The target was a DUF2511 domain-containing protein from Pseudomonas.

Target sequence: MKRMTLSIVVLAMLASGVCGAERKSLKVSSKDYGDDWPFTVASVDLLCFGPSPKALARTSDGTVYALSGSARSHAKDHGWSDGEDITKPNPTMPSIKMDYSDIVQRAQALCGDA

Starting antibody Fv, numbered sequentially along each chain: VH: QVQLQESGPGLVAPSQSLSITCTVSGFSLTSFNVNWVRQPPGKGLEWLGMIYSNGNTYYNSALKSRLSISKDNSKSQVFLKMNSLHTDDTARYYCARSIAEVMDYWGQGTTLTVSS VL: DIVLTQSPASLSASVGETVTITCRASGNIYKRLAWYQQKQGKSPQLLVYYTSFLEDGVPSRFSGSGSGTQYSLKINSLQPEDFGSYYCQHGEDGLSTFGGGTKLEIK

A model of the two together, with the target as the first chain:
Amino acid sequence: MKRMTLSIVVLAMLASGVCGAERKSLKVSSKDYGDDWPFTVASVDLLCFGPSPKALARTSDGTVYALSGSARSHAKDHGWSDGEDITKPNPTMPSIKMDYSDIVQRAQALCGDA
Amino acid sequence: QVQLQESGPGLVAPSQSLSITCTVSGFSLTSFNVNWVRQPPGKGLEWLGMIYSNGNTYYNSALKSRLSISKDNSKSQVFLKMNSLHTDDTARYYCARSIAEVMDYWGQGTTLTVSS
Amino acid sequence: DIVLTQSPASLSASVGETVTITCRASGNIYKRLAWYQQKQGKSPQLLVYYTSFLEDGVPSRFSGSGSGTQYSLKINSLQPEDFGSYYCQHGEDGLSTFGGGTKLEIK
């Protein structure tokens, strides 16, 4: 009985861990952008993290990708993948990826919506 | 054939405003971004700002309060306005097309002299 | 803001020599670096983009390399038409910056 009670308390404590504030997100999709859609996936959730606003994209499998330069600089510390990994080749310059800087600006605006 | 050509006033007095026009041909302003870059005599290149194909603008943080970039897609023209001119604004002003911040075509540039 | 530091500021070399110009970034720029050549009295021209890709028409004696914060432009077998100024440039998130430039003079 004492062992079960301690185990339940430990599980409850771990399950009830510190809740952080939920970050605002914005879903964007290829339907909204047509041929200008830069990603290899059909949709992402845009997120923003911290001061020096870090633009992020989350795919349906939960993977978070760093989109902005500031996000990329901190990606290792946060376990973020590189946003270039889900970005299409540029149709005019196929050796580089499509431009998504406008999407970066939309994501960064989410940090201002707090 | 991609071309960009700048035109401006040449000589302007201090404290006045500058307006320079970039006229483009061989591509659509709805498909490519356009940058403004200046070069003072004998010195290096300084990026001023960019207008995206969708009309969003970005500026050099040091000059942002004095700059405005706009465009008219139907006339194939991009405009640079700079207020409160100083003699330090004397330079050759270029417009340049870009893809993902890579500037693949440049105009010939136009010289602005700021002098009393 | 990313700051690019080019070195050397100026350089003299003979035809046929190999020269290297460097560009150091104040933070990781993830190979988002271009090189431009400006001949006296002319507009800049793109040479290299995304560190190592040559623009069409650029001679193969030009090559770019680097990663992280350290980048370089190498010119093998220098020709008389190669003298002028060279600029590195980084762009990301709608913002761009240039290095201070390197003036290459032929002896």

All structures and binding effects described here were computed, and none was measured.

The first mutant changed VL Phe53 to Asn, in CDR-L2, and was predicted to be neutral. The ring had rested against target Ser95; the amide stayed there and added a hydrogen bond, while VH Tyr58 lost touch with target Gln105. This polar spot apparently accepted either side chain, and the starting design remained the parent.

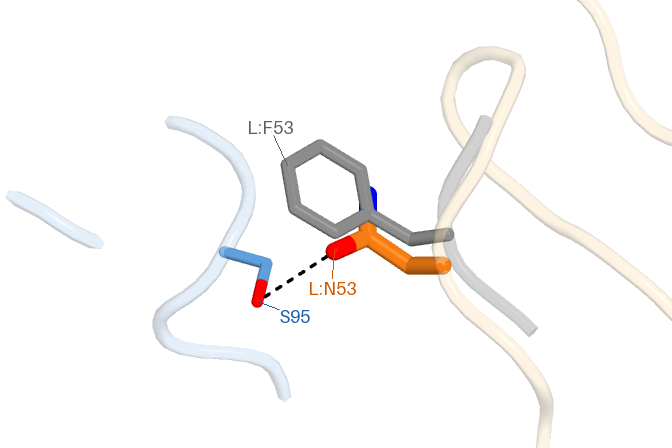
VL Phe53 to Asn beside target Ser95, with the old side chain gray, the new one orange and the target's residues blue. These views use one predicted model apiece and draw its polar contacts as dashes; some don't hold up in repeat predictions, and the text doesn't count them.

The next mutant combined VH Tyr52 to Trp, VH Ile99 to Leu and VL Phe53 to Lys. Computed binding fell sharply. In the parent, Tyr52 of CDR-H2 lay against target Ser101 and Asp102, Ile99 of CDR-H3 against target Thr92 and Met93, and Phe53 against target Ser95. The mutant could not be placed reliably, so no single change could be blamed.

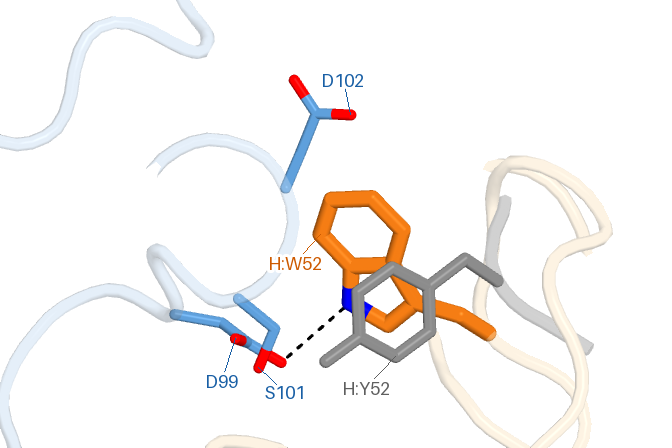
VH Tyr52 to Trp, with target Asp99, Ser101 and Asp102.

VH Phe32 to Arg, VL Tyr30 to Asn and VL Tyr49 to Leu together made the antibody far less likely to bind, by the model. Phe32, in CDR-H1, had only grazed target Thr92. Tyr30, in CDR-L1, had leaned on target Arg72 and hydrogen-bonded to its backbone, and the framework residue Tyr49 had covered target Met93 and Ile96. Losing these rings may have removed too much contact surface, but the mutant's position was too uncertain to tell.

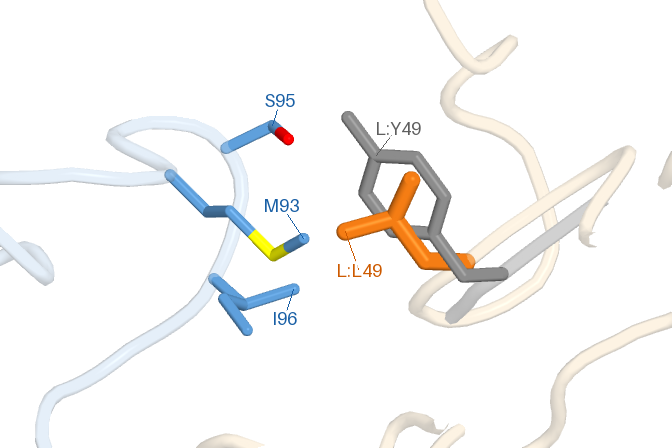
VL Tyr49 to Leu, with target Met93, Ser95 and Ile96.

VH Tyr52 to Trp, on its own, was predicted to be beneficial. The larger ring kept contact with target Ser101 and Asp102 and also reached target Asp99, although VH Asn33 lost its hydrogen bond to that residue. Broader coverage probably outweighed the loss. The earlier failure involving Trp52 therefore pointed to its companion changes or to the combination. This mutant became the parent.

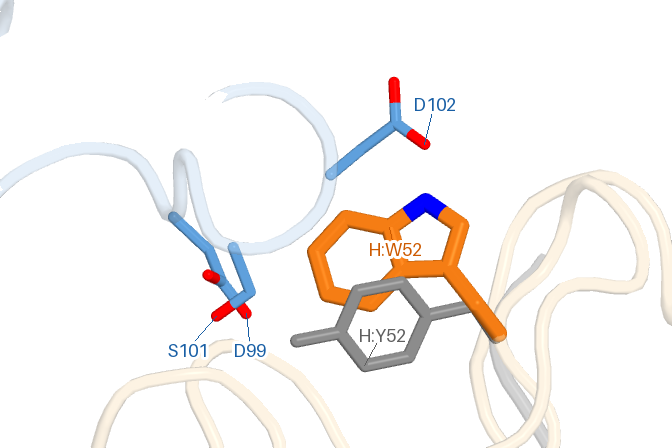
VH Tyr52 to Trp, shown against target Asp99, Ser101 and Asp102.

With VL Tyr30 to Phe, computed binding went up. Removing the hydroxyl gave up the hydrogen bond to the backbone of target Arg72, but the ring stayed against that residue and now met target Ser73 too. The fit of the ring against this helix seemed to matter more than the polar bond. Phe30 was carried forward.

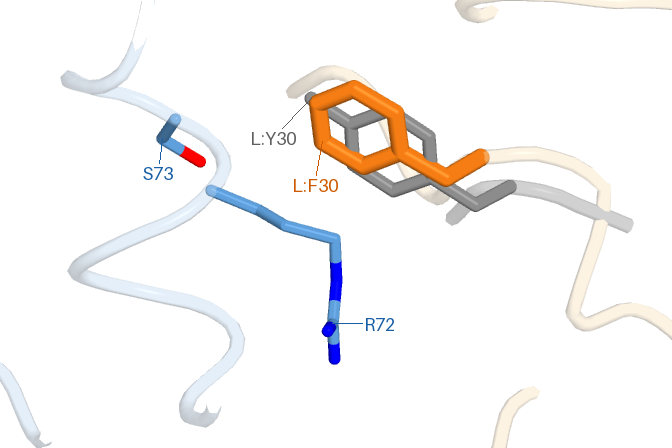
VL Tyr30 to Phe, with target Arg72 and Ser73.

VH Tyr58 to Arg, in CDR-H2, was predicted to be strongly deleterious. The tyrosine had sat against target Gln105, whereas the arginine only brushed Gln105 and Gln108. VH Trp52 also lost contact with target Asp99, while VH Asn33 regained its bond there. A long, charged side chain with no acidic partner may have suited this spot poorly, and the parent was kept.

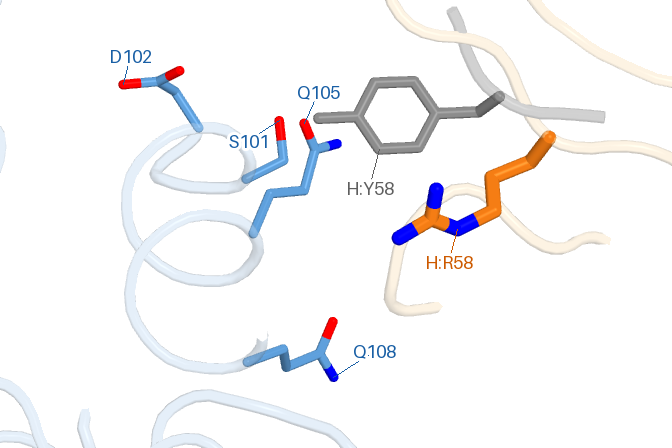
VH Tyr58 to Arg, with target Ser101, Asp102, Gln105 and Gln108.

When VH Asp104 was changed to Trp, in CDR-H3, computed binding dropped steeply. The aspartate had no stable target contact in this parent. The tryptophan reached target Met93, but VH Ile99 came away from target Thr92 and Met93, and VH Phe32 from Thr92. The bulky ring probably gained its contact by displacing better-placed neighbors, and it was not retained.

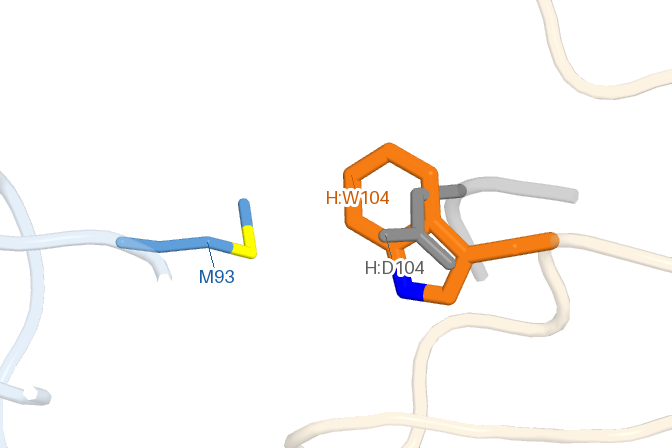
VH Asp104 to Trp, with target Met93.

Another mutant carried VH Ile99 to Leu, VL Glu92 to Leu and VL Asp93 to Gly. By the model, it was much less likely to bind. In the parent's CDR-L3, Glu92 touched target Gly69 and formed a salt bridge with target Arg72, while Asp93 lay against target Ser68 and Val104 and hydrogen-bonded to the Gly69 backbone. Removing both acids was a plausible cause. However, Ile99 was also altered beside target Thr92 and Met93, and no dependable arrangement emerged to separate the effects.

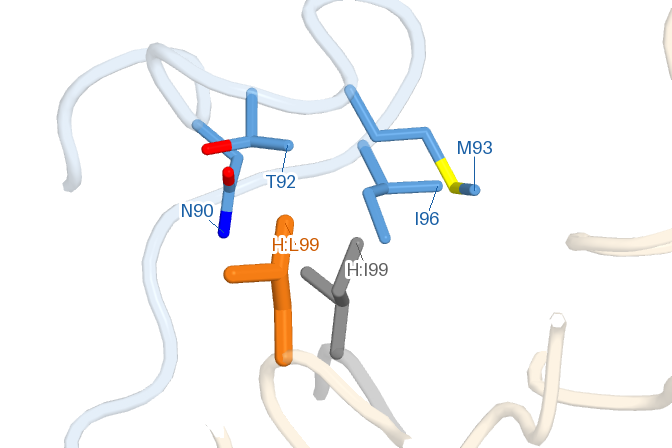
VH Ile99 to Leu, laid onto the parent's pose, with target Asn90, Thr92, Met93 and Ile96.

For VL Tyr49 to Asn, the predicted effect was strongly deleterious. The small amide hydrogen-bonded to target Ser95 but left the nonpolar side chains of target Met93 and Ile96. Elsewhere, VH Ile99 picked up Ile96 and VH Tyr58 lost target Gln105. A hydrogen bond was apparently a poor trade for an aromatic cover over this hydrophobic patch, so Tyr49 stayed.

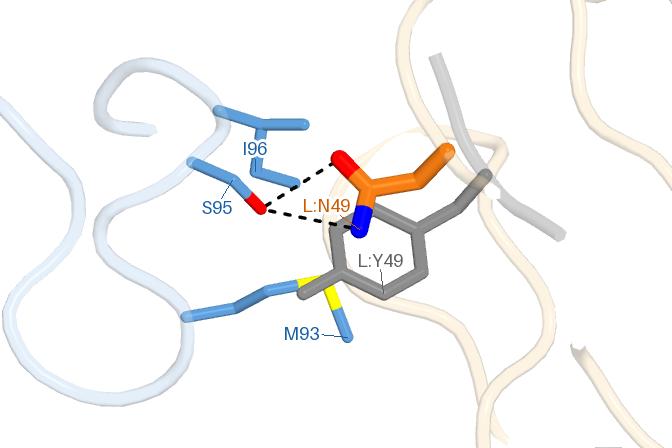
VL Tyr49 to Asn, with target Met93, Ser95 and Ile96.

Pairing VH Tyr58 to Phe with VH Ile99 to Val raised computed binding. Phe58 held on to target Gln105 and added target Ser101, and the shorter Val99 still met target Thr92 and Met93. VH Asp104 settled against Met93, while VH Ala100 left target Asp99. Trimming these side chains may have allowed a closer fit, though neither change was tested alone. Both passed into the new parent.

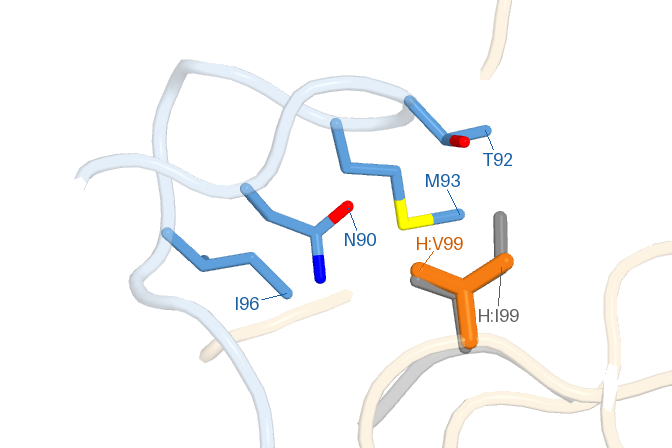
VH Ile99 to Val, with target Asn90, Thr92, Met93 and Ile96.

After VL Tyr50 to Asp, in CDR-L2, computed binding went down. The tyrosine had hydrogen-bonded to target Glu84 and rested on target Ile96, and the aspartate kept only the Ile96 contact. A short carboxylate cannot ordinarily donate a hydrogen bond to another acid and is a poor neighbor for isoleucine, which probably explained the decline. The parent stood.

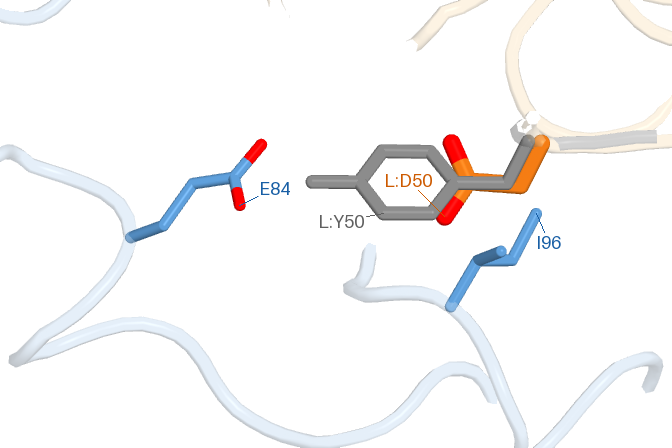
VL Tyr50 to Asp, with target Glu84 and Ile96.

VH Trp52 to Arg left computed binding about the same. In place of the ring's broad contact, arginine formed salt bridges with target Asp99 and Asp102 and a hydrogen bond to target Ser101. VH Asn33 regained its bond to Asp99, but VH Glu101 and the backbone of VL Gly94 lost theirs to Ser101. Gains and losses seemed to cancel, suggesting that this acidic patch accepted either a large ring or a positive charge. Trp52 remained.

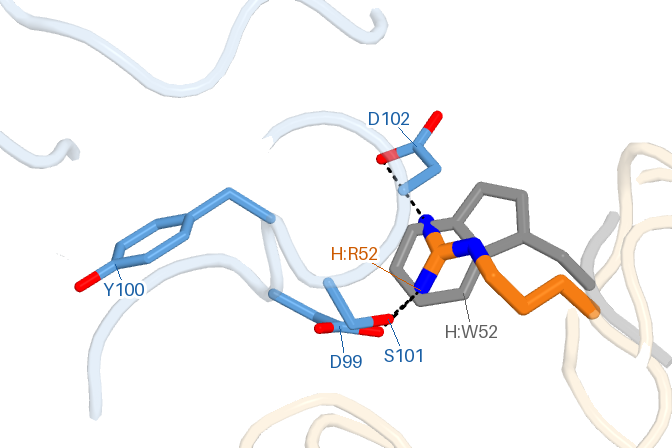
VH Trp52 to Arg, with target Asp99, Tyr100, Ser101 and Asp102.

The single change VL Asp93 to Leu was predicted to be severely deleterious, and the model found no convincing way to seat the antibody. Leucine is close to aspartate in shape and might have suited target Val104, but its side chain cannot hydrogen-bond to the backbone of target Gly69. That polar anchor was probably important, which also fitted the earlier result with Gly93. The aspartate was kept.

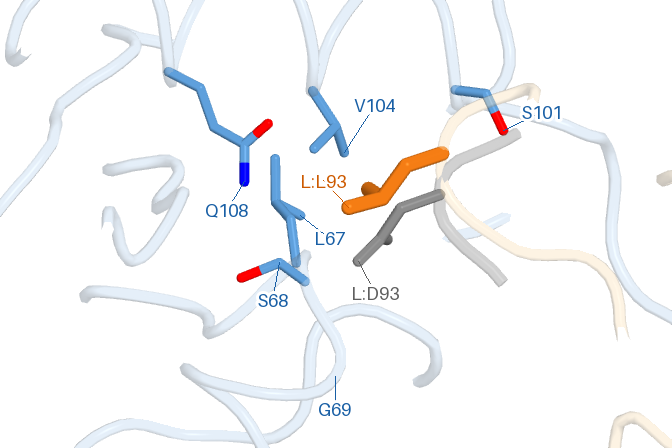
VL Asp93 to Leu, with target Leu67, Ser68, Gly69, Ser101, Val104 and Gln108.

A mutant with VH Ser53 to Lys, VH Phe58 to Ile and VH Val102 to Ile was more likely to bind, by the model. In CDR-H2, Ser53 had made no lasting contact, whereas the lysine formed a salt bridge with target Asp36. In CDR-H3, Ile102 stayed against target Met93. Ile58 gave up target Ser101 and Gln105, so losing the ring there could not readily explain the earlier Arg58 result.

Nearby, VH Trp52 left target Asp99, reached Gln105 and hydrogen-bonded to Ser101, and VH Asn33 bonded to Asp99 again. Hydrogen bonds from VH Asn54 to target Asp102 and from VL Gly94 to Ser101 disappeared. The salt bridge was an attractive explanation for the gain, but no mutant isolated it. All three changes were carried forward.

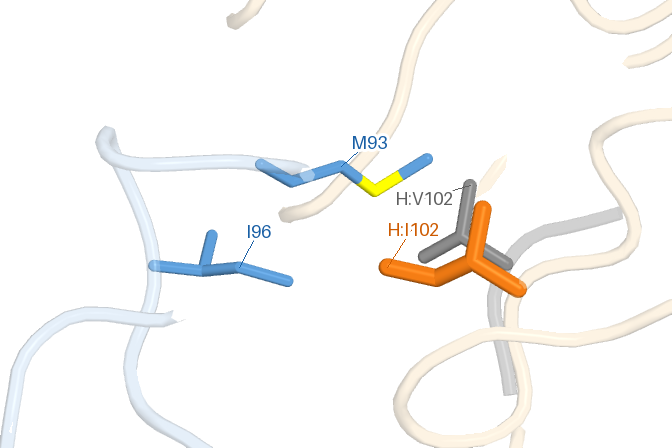
VH Val102 to Ile, with target Met93 and Ile96.

VL Phe53 to Tyr together with VL Gly94 to Arg sent computed binding far down. Tyr53 kept target Ser95 but lost the contact that Phe53 had with target Ile96 in this parent. In CDR-L3, Gly94 had barely reached target Ser101, whereas the arginine lay against Ser101 and Gln105. The backbone of VH Thr57 lost its hydrogen bond to Gln105, while VH Asn54 recovered its bond to target Asp102. Crowding by the arginine was one possible cause, but the two changes were not separated, and neither was kept.

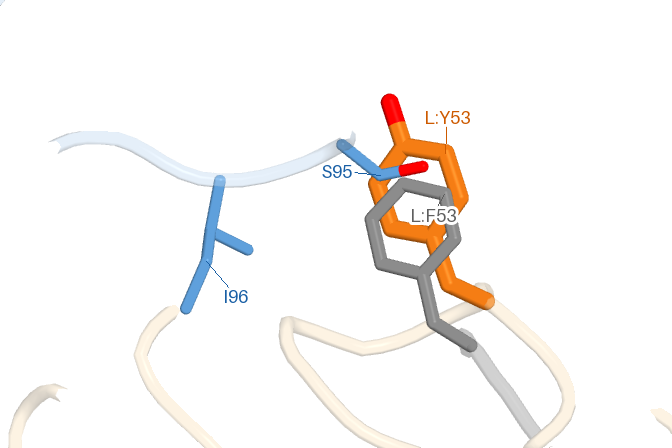
VL Phe53 to Tyr, with target Ser95 and Ile96.

The best design overall thus carried VH Trp52, Lys53, Ile58, Val99 and Ile102, along with VL Phe30. Its predicted binding was far better than that of the starting design, and its interface was modelled with confidence.

Final sequence: VH: QVQLQESGPGLVAPSQSLSITCTVSGFSLTSFNVNWVRQPPGKGLEWLGMIWKNGNTIYNSALKSRLSISKDNSKSQVFLKMNSLHTDDTARYYCARSVAEIMDYWGQGTTLTVSS VL: DIVLTQSPASLSASVGETVTITCRASGNIFKRLAWYQQKQGKSPQLLVYYTSFLEDGVPSRFSGSGSGTQYSLKINSLQPEDFGSYYCQHGEDGLSTFGGGTKLEIK

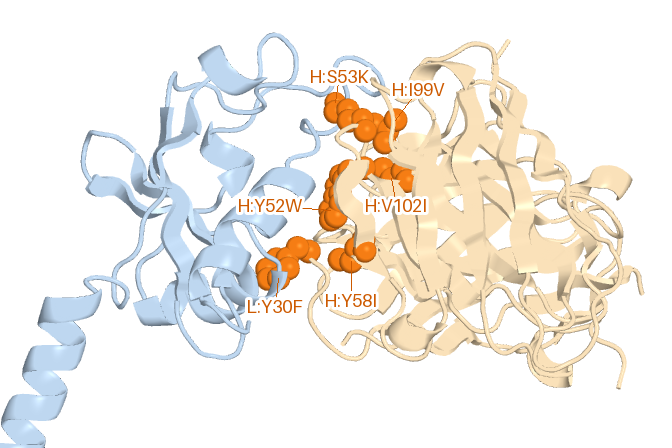
The final complex, with the target pale blue, the binder pale orange and the side chains that differ from the start as orange spheres.

Taken together, the predictions favored a nonpolar cover over target Met93 and Ile96, supplied by aromatic VL Tyr49 and Tyr50 and aliphatic VH Val99 and Ile102. Around target Gly69 and Arg72, they favored Phe at VL 30 and the hydrogen-bonding Asp at VL 93, with the salt bridge from VL Glu92 preserved. The acidic surface at target Asp99 and Asp102 suited Trp or Arg at VH 52, and Lys at VH 53 paired with target Asp36, although its own contribution remained uncertain.

The predictions disfavored small polar replacements for the VL 49 and 50 rings, loss of the VL 93 aspartate, a bulky ring at VH 104 and Arg at VH 58. Leu at VH 99 and Arg at VL 94 appeared only in combinations with poor computed binding, so they warranted caution. Throughout, a new contact was not enough to raise predicted binding, and it had to be weighed against what the change removed or displaced.